# Stepwise substitution of an antibody Fv against a Pleionea DUF2288 family protein

The target is a DUF2288 family protein from Pleionea.

Target sequence: MSSDNTPESVTDKLNLETAVVAWAEIERFFAKGQLYIVEQQQDLISTAARVSNDDKSFIEQQLNNKQLFLPTIDWVKQNCQTDTPFWAVVVAPFVFAQKK

Starting Fv, numbered sequentially along each chain: VH: QVQLVQSGAEVKKPGASVKVSCKASGYTFLLFYISWVRQAPGQGLEWMGWIRIHSGETSYNQKLQGRVTMTTDTSTSTAYMELRSLRSDDTAVYYCARTFGPVGAYFDYWGQGTLVTVSS VL: DIVMTQSPDSLAVSLGERATINCKSSQSLYYKGLDESLPTWYQQKPGQPPKLLIYWADERESGVPDRFSGSGSGTDFTLTISSLQAEDVAVYYCQSTLQLPVTFGQGTKLEIK

Backbone model:
């Protein structure tokens, strides 16, 4: 008796799908408004799993605390160059990324 | 199976207000914006504004400034648009649409539309 | 405000033939970060909400037939239907990006000749 949507099962799947990418590879998602940044102190995979499971209170708390955010143009100018490395994971239609 | 389901048609007199609801399902509501777009009979599309669901931050078309308020209820995944001081030229179909952030914005899913008729 | 001007206002095309709808923006829709222009195209059939066809000049939305394509850059953009089908009868709108307010072209009504 198991559920494919348990937090642990989703986390395991997302770990297998996480990649290191250059900013240039995810910049188009920023332009689409489809890129969320996970703050450095947070666990990227844990955050993505909670989003995948639509954990509304967790998502709201992370957004309120700026632990999860939609980057601005100014943030991109201050934090990103073409080859800046990010950990990135997809929870469609969004990419969740954390500066490496 | 993203859906945006709007409240039903309304008939109003000039000077009244209308509040249209848009219930979202099938996606993570907090991560998106909702835009409102209206279309007068036989006319084109007019963007009314948008609301960022998480923050409640709004941006309104200046043509409607002072008469429109957009709000959300995140517990029910519902967005609202209220238009006050109605005039006959506010007769239109009102749409809500799911919107990504501001740079290359586009509206990928639309509600079915709500006809608001303003007549004496 | 960015003004989006479509041409023609209406167009009649025979089944199986090419339809071309143009859109001109009063300001560039070019996004330097991606070296791309970002207008969007919608289809609206009678009694229905608009439907997203093409975003970012040439990206086709999922489920949109490949006979629909977008092109252009800067301020001049084109929606092309390579082989018109009966279900393509609709009004087509282009949309501005990059700044608020969002504006739409006046629409182009496409009919079967």
């Amino acid at each position: 008796m198991s559920s494919d949507n348990t937090p642990e099962s989703v986390t395991d799947k997302l770990n297998l799908e996480t990649a290191v990418v250059a900013w240039a590879e995810i910049e188009r998602f920023f332009a689409k408004g489809q890129l969320y940044i996970v703050e450095q102190q947070q666990d990227l995979i844990s955050t993505a799993a909670r989003v995948s499971n639509d954990d509304k209170s967790f998502i709201e708390q992370q957004l309120n605390n700026k632990q999860l955010f939609l980057p601005t143009i100014d943030w991109v100018k201050q934090n990103c160059q073409t080859d800046t490395p990010f950990w990135a994971v997809v929870v469609a239609p969004f990419v969740f990324a954390q500066k490496k | 199976q993203v859906q945006l389901v709007q409240s039903g048609a309304e008939v109003k007199k000039p000077g009244a207000s209308v509040k249209v609801s848009c219930k979202a399902s099938g996606y993570t509501f907090l991560l998106f914006y909702i835009s409102w777009v209206r279309q007068a009979p036989g006319q084109g599309l007019e963007w009314m504004g948008w609301i960022r669901i998480h923050s409640g931050e709004t941006s309104y078309n200046q043509k409607l400034q002072g008469r429109v308020t957009m709000t959300t209820d995140t517990s029910t995944s519902t967005a609202y648009m209220e238009l006050r001081s109605l005039r006959s030229d506010d007769t239109a179909v009102y749409y809500c649409a799911r919107t990504f952030g501001p740079v290359g914005a586009y509206f990928d899913y639309w509600g079915q539309g709500t006809l608001v008729t303003v007549s004496s | 405000d960015i003004v989006m001007t479509q041409s023609p206002d209406s167009l009649a095309v025979s089944l199986g033939e090419r339809a071309t709808i143009n859109c001109k923006s009063s300001q560039s829709l070019y996004y330097k970060g991606l070296d791309e222009s970002l207008p969007t195209w919608y289809q609206q059939k009678p009694g229905q909400p608009p439907k997203l066809l093409i975003y970012w000049a040439d990206e086709r939305e999922s489920g949109v037939p490949d006979r629909f394509s977008g092109s252009g850059s800067g301020t001049d953009f084109t929606l092309t239907i390579s082989s018109l089908q009966a279900e393509d009868v609709a009004v087509y709108y282009c949309q501005s990006t990059l700044q608020l307010p969002v504006t739409f072209g006046q629409g182009t009504k496409l009919e079967i000749k």

All structures and binding outcomes here are computed predictions, not measurements.

## 1. Heavy-chain L30K and V103I, light-chain G33D and L34F

Heavy-chain Leu30 lies against target Ile59 and Glu60, and heavy-chain Val103 against Ala31. Light-chain Gly33 grazes target Glu27, while light-chain Leu34 meets Glu27, Arg28 and Ala31.

The variant is predicted to bind more strongly and becomes the current lead. The lysine forms a salt bridge with target Glu60, and the isoleucine reaches target Phe30 and Ile73. Either could help, but neither is tested alone.

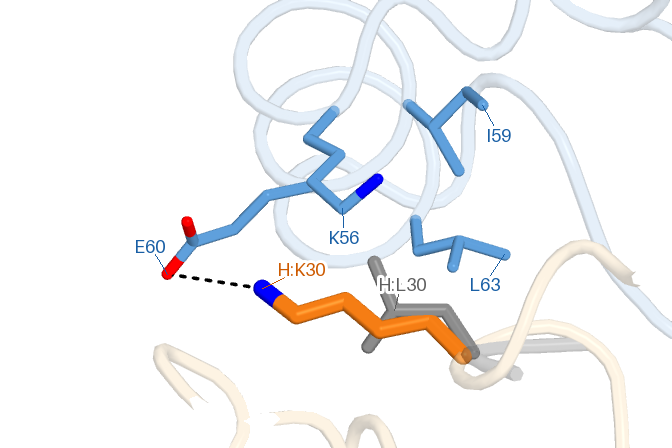
Heavy-chain L30K beside target Ile59 and Glu60, with the old side chain gray, the new one orange and target residues blue. Throughout, dashed lines are the polar contacts of just the one model drawn; the text counts only contacts that most of the models share.

## 2. Heavy-chain K30L and G104Y, light-chain Y31F and P39L

Heavy-chain Lys30 pairs with target Glu60, and heavy-chain Gly104 makes a backbone hydrogen bond to target Ala31. Light-chain Tyr31 touches target Ile73; light-chain Pro39 has no lasting contact.

If these substitutions are made, the binder is predicted to bind better, so they carry forward. The restored leucine lies along target Lys56, Ile59 and Glu60, and the new tyrosine covers Ala31 through Gly33. Broader packing may outweigh the lost salt bridge.

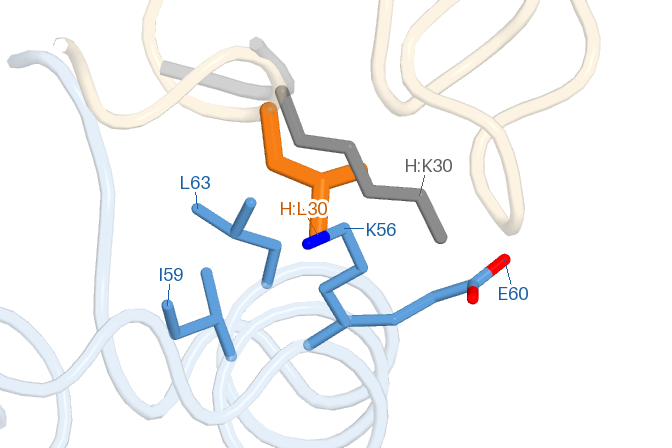
Heavy-chain K30L with target Lys56, Ile59 and Glu60.

## 3. Heavy-chain L31E, F100Y, I103V and Y106N

Heavy-chain Leu31 sits among target Tyr36, Leu63, Phe94 and Phe96, and heavy-chain Phe100 meets Gly33, Gln34, Pro93 and Phe94. Heavy-chain Ile103 and Tyr106 only brush the target.

Together these sharply lower predicted affinity, and the current lead stands. The variant cannot be placed reliably, so its contacts are unknown. Burying glutamate in a hydrophobic pocket is one plausible cost.

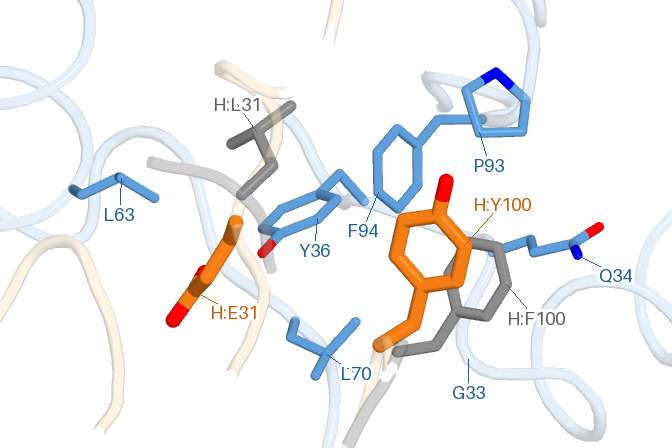
Heavy-chain L31E and F100Y, laid onto the earlier design's pose, near target Tyr36, Pro93 and Phe94.

## 4. Heavy-chain F32M, H54S, F100Q and Y104H

Heavy-chain Phe32 and Phe100 share target Pro93 and Phe94. Heavy-chain His54 touches target Leu63, and heavy-chain Tyr104 covers Ala31 through Gly33.

This combination tends to worsen modelled binding and is dropped. The glutamine and new histidine hydrogen-bond to the target backbone, but only methionine retains target Phe94, and neither replacement for phenylalanine holds Pro93. Polar bonds may compensate poorly for aromatic packing here.

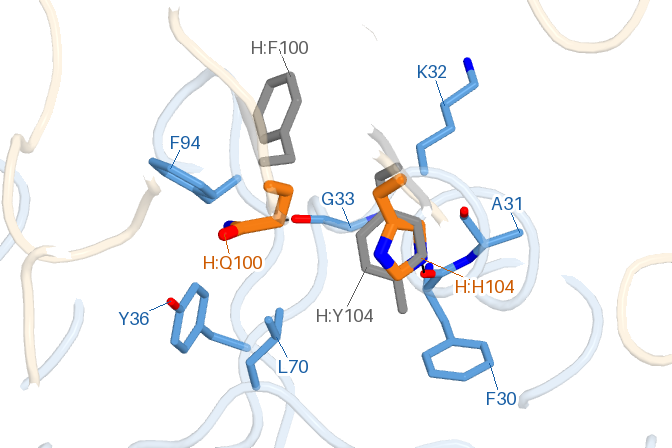
Heavy-chain F100Q and Y104H around target Ala31, Lys32 and Gly33.

## 5. Heavy-chain L31F and R52H, light-chain Y55A

Heavy-chain Leu31 occupies the pocket by target Tyr36, and heavy-chain Arg52 skims Tyr36 and Leu70. Light-chain Tyr55, a framework residue, rests against target Lys32 and hydrogen-bonds to it.

With these substitutions, the binder is expected to bind far less tightly, and none is kept. The phenylalanine additionally reaches target Val51, Ile59 and Leu68, but its heavy-chain neighbours lose contacts, suggesting crowding. Losing the tyrosine's hold on target Lys32 may also matter.

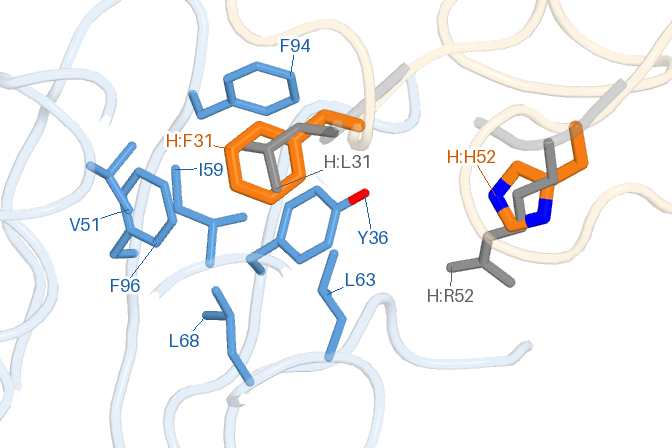
Heavy-chain L31F and R52H near target Tyr36, Leu63 and Phe94.

## 6. Heavy-chain H54R, Y104T and Y106R, light-chain F34W

Heavy-chain His54 touches target Leu63, heavy-chain Tyr104 covers Ala31 through Gly33, and heavy-chain Tyr106 grazes Lys32 and Gln34. Light-chain Phe34 meets target Phe30, Ala31 and Ile73.

The variant is predicted to bind much less strongly and is set aside. Heavy-chain Arg106 hydrogen-bonds to target Lys32 and Gln34, but threonine keeps only Lys32 and tryptophan loses Ile73. The larger ring may fit this patch poorly.

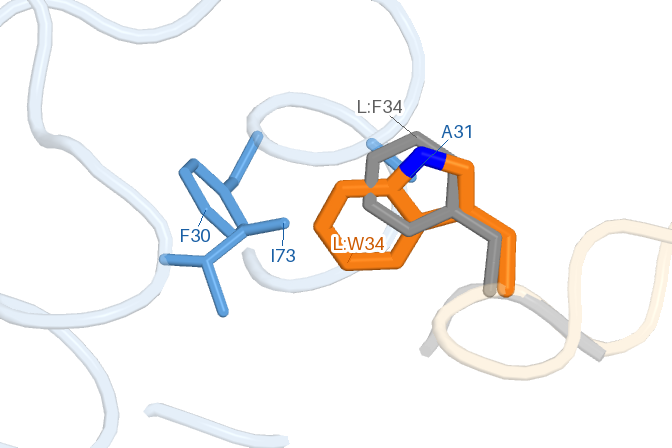
Light-chain F34W with target Phe30, Ala31 and Ile73.

## 7. Heavy-chain G101D, Y104N and Y106E, light-chain K32E

Heavy-chain Gly101 and light-chain Lys32 make no persistent contact. Heavy-chain Tyr104 covers target Ala31 through Gly33, with heavy-chain Tyr106 at the margin.

If these are introduced, the binder is predicted to bind about equally well, so the current lead remains. Aspartate and asparagine hydrogen-bond to the target backbone at Gly33 and Ala31, respectively, perhaps offsetting the lost tyrosine packing.

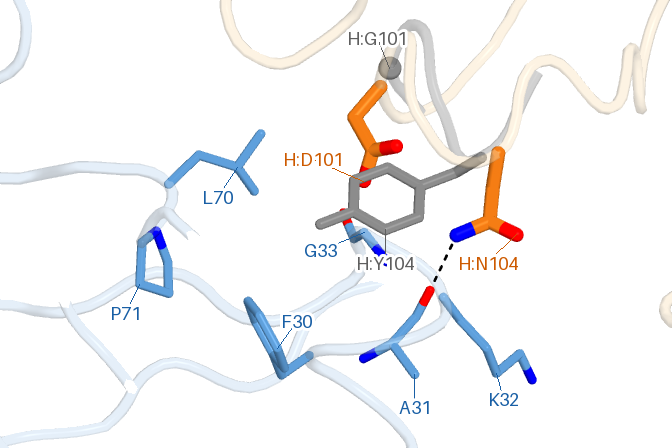
Heavy-chain Y104N and G101D near target Ala31 and Gly33.

## 8. Heavy-chain Y27L, L30Y and Y104V

Heavy-chain Tyr27 brushes target Asp54, heavy-chain Leu30 lies along Lys56, Ile59 and Glu60, and heavy-chain Tyr104 covers Ala31 through Gly33.

These substitutions greatly lower predicted affinity and are discarded. The new tyrosine trades target Lys56 for Leu63. Valine, like threonine earlier, touches only target Lys32, so a branched side chain may suit heavy-chain position 104 poorly.

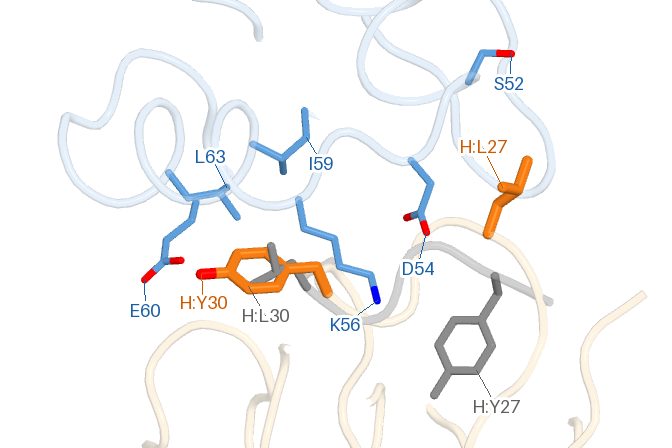
Heavy-chain L30Y and Y27L near target Asp54, Ile59 and Glu60.

## 9. Heavy-chain T28E, R52D and F100Y, light-chain D33L

Heavy-chain Thr28 lightly contacts target Val51, Asp54 and Ile59, heavy-chain Arg52 skims Tyr36 and Leu70, and heavy-chain Phe100 spans Gly33, Gln34, Pro93 and Phe94. Light-chain Asp33 touches target Ile73 and pairs with Lys77.

This set tends to worsen modelled binding severely and is not retained. The tyrosine hydrogen-bonds to target Gln34 but loses Pro93. The salt bridge also disappears, and the glutamate sits near target Asp54, where repulsion is possible.

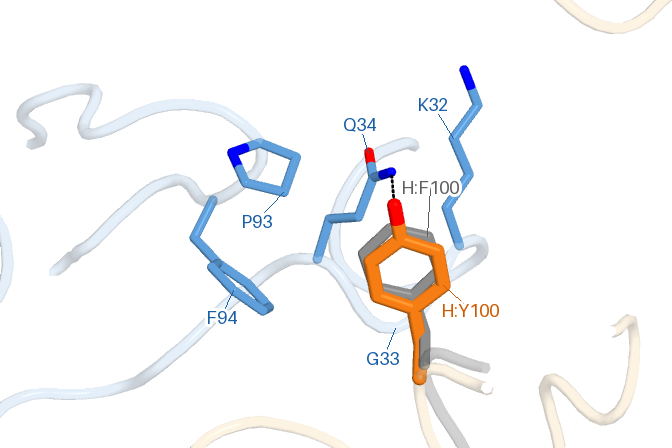
Heavy-chain F100Y with target Gln34, Pro93 and Phe94.

## 10. Heavy-chain F32Y and Y104S, light-chain D33F and L98I

Heavy-chain Phe32 meets target Pro93 and Phe94, and heavy-chain Tyr104 covers Ala31 through Gly33. Light-chain Asp33 pairs with target Lys77; light-chain Leu98 makes no stable contact.

With these, the binder is expected to bind about as tightly, leaving the current lead in place. The new tyrosine loses target Pro93, but serine bonds to the Ala31 backbone and the new phenylalanine spreads across Phe30, Ile73, Val76 and Lys77. Gains and losses may cancel.

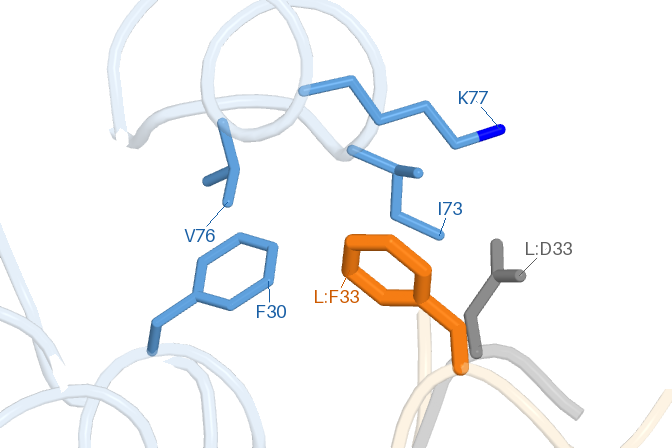
Light-chain D33F against target Phe30, Ile73, Val76 and Lys77.

## 11. Heavy-chain L30E, L31M and F32D, light-chain D33M

Heavy-chain Leu30, Leu31 and Phe32 form a hydrophobic run from target Ile59 to Pro93 and Phe94. Light-chain Asp33 pairs with target Lys77.

The variant is predicted to bind far less strongly and is dropped. No dependable complex emerges. Two carboxylates would face largely nonpolar surface, one near target Glu60, which could explain the result.

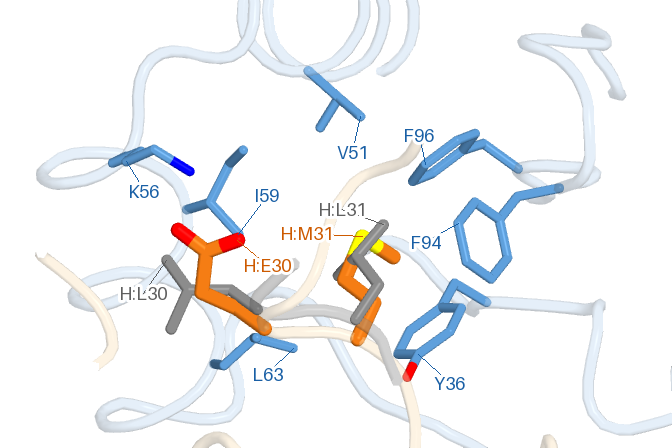
Heavy-chain L31M and L30E near target Tyr36, Ile59 and Phe94.

## 12. Heavy-chain F32Y and Y104S, light-chain D33F and F34L

The first three substitutions repeat step 10, at the contacts described there. Light-chain Phe34 meets target Phe30, Ala31 and Ile73.

If this set is made, the binder is predicted to bind much worse, so the current lead stays. Leucine keeps target Phe30 and Ala31, while serine loses its hydrogen bond. Only F34L and the absence of L98I distinguish this from step 10, suggesting that light-chain Phe34 matters. Losing target Ile73 cannot alone explain it, since that contact also lapses in step 10.

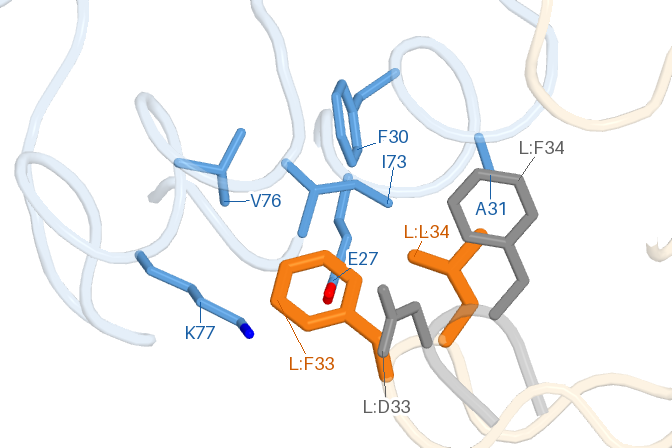
Light-chain D33F and F34L near target Phe30, Ala31 and Ile73.

## 13. Heavy-chain Y27F, F32L and Y106N

Heavy-chain Phe32 rests on target Pro93 and Phe94. Heavy-chain Tyr27 brushes target Asp54, and heavy-chain Tyr106 grazes Lys32 and Gln34.

These substitutions lower predicted affinity and are not kept. Leucine retains only target Phe94, and both peripheral contacts fade. An aromatic ring may fit heavy-chain position 32 better, given that tyrosine is tolerated in step 10.

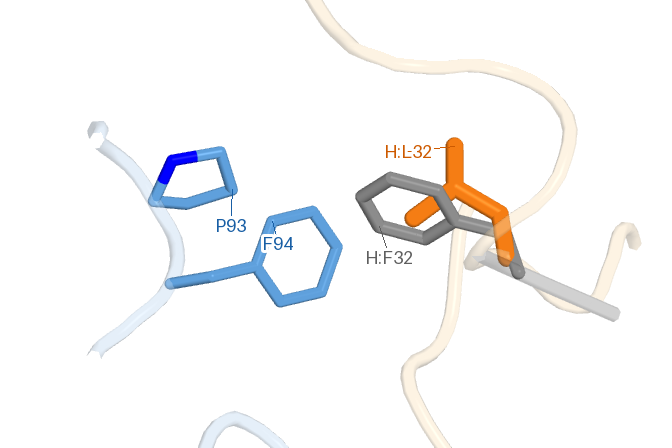
Heavy-chain F32L beside target Pro93 and Phe94.

## 14. Heavy-chain Y33F and S55N, light-chain L100E

None of heavy-chain Tyr33, heavy-chain Ser55 or light-chain Leu100 touches the target consistently.

This combination tends to improve modelled binding and becomes the current lead. The phenylalanine settles against target Leu70, and heavy-chain His54 hydrogen-bonds to target Asn64. Removing the hydroxyl may ease nonpolar packing, although the other substitutions could act indirectly.

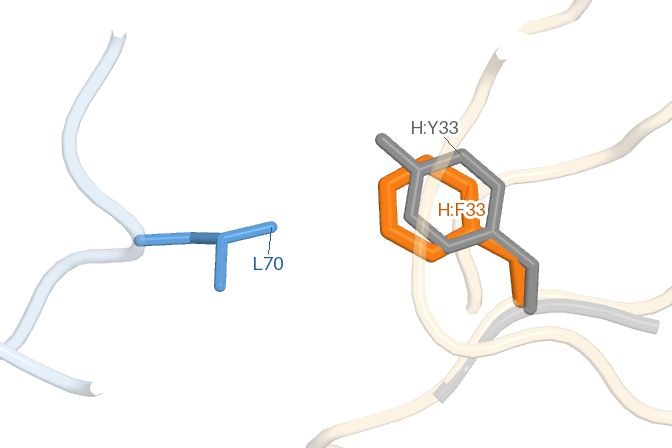
Heavy-chain Y33F beside target Leu70.

## 15. Heavy-chain F32I, F100L and Y104S

Heavy-chain Phe32 and Phe100 share target Pro93 and Phe94, while heavy-chain Tyr104 now only grazes Ile73.

With these substitutions, the binder is expected to bind far less tightly, and they are discarded. Isoleucine scarcely reaches target Phe94 and leucine loses Pro93. Because the serine is tolerated in step 10, removing both phenylalanine rings is the likelier cause.

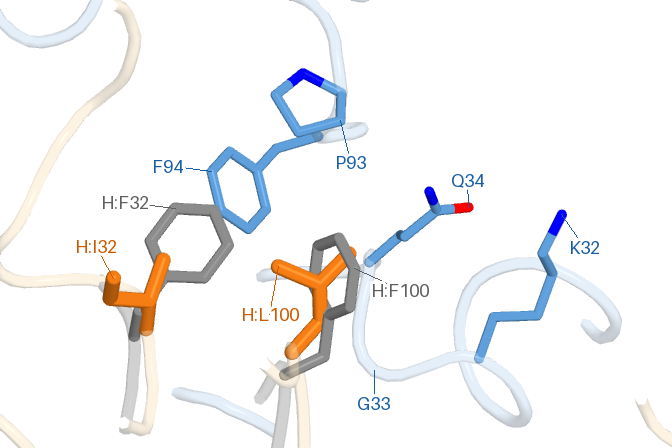
Heavy-chain F32I and F100L near target Pro93 and Phe94.

## What the target asks of a binder

The best design is that of step 14, predicted to bind far better than the start, with a confidently modelled interface. It carries heavy-chain Y33F, S55N, V103I and G104Y, and light-chain Y31F, G33D, L34F, P39L and L100E.

Final sequence: VH: QVQLVQSGAEVKKPGASVKVSCKASGYTFLLFFISWVRQAPGQGLEWMGWIRIHNGETSYNQKLQGRVTMTTDTSTSTAYMELRSLRSDDTAVYYCARTFGPIYAYFDYWGQGTLVTVSS VL: DIVMTQSPDSLAVSLGERATINCKSSQSLYFKDFDESLLTWYQQKPGQPPKLLIYWADERESGVPDRFSGSGSGTDFTLTISSLQAEDVAVYYCQSTLQEPVTFGQGTKLEIK

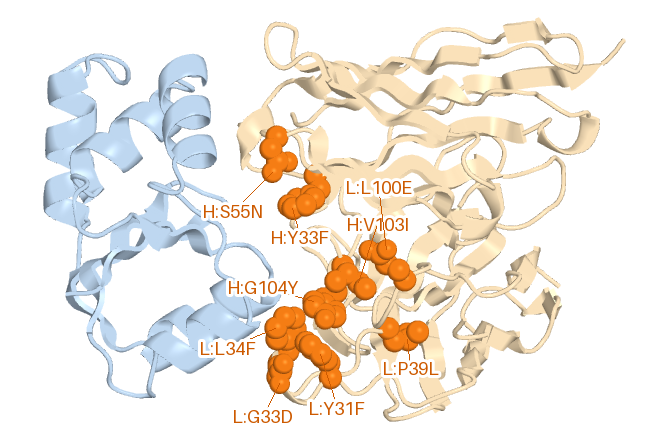
The final complex, with the target pale blue, the binder pale orange and side chains that differ from the start as orange spheres.

The predictions favor a mainly hydrophobic interface, though every substitution is tested in combination. Heavy-chain Leu30 follows the target helix at Ile59, and heavy-chain Leu31 fills the pocket of target Tyr36, Leu63, Phe94 and Phe96. Aromatic rings at heavy-chain 32 and 100, preferably phenylalanine, cover target Pro93 and Phe94, while heavy-chain Phe33 meets Leu70. Light-chain Phe31 and Phe34 share target Ile73.

Polar contacts complete the site: heavy-chain His54 with target Asn64, light-chain Tyr55 with target Lys32, and light-chain Glu59 with target Arg28. Heavy-chain 104 and light-chain 33 appear to accept varied chemistry.

The predictions disfavor acidic residues at heavy-chain 30 to 32, nonaromatic replacements at heavy-chain 32 and 100, valine or threonine at heavy-chain 104, and resizing light-chain Phe34.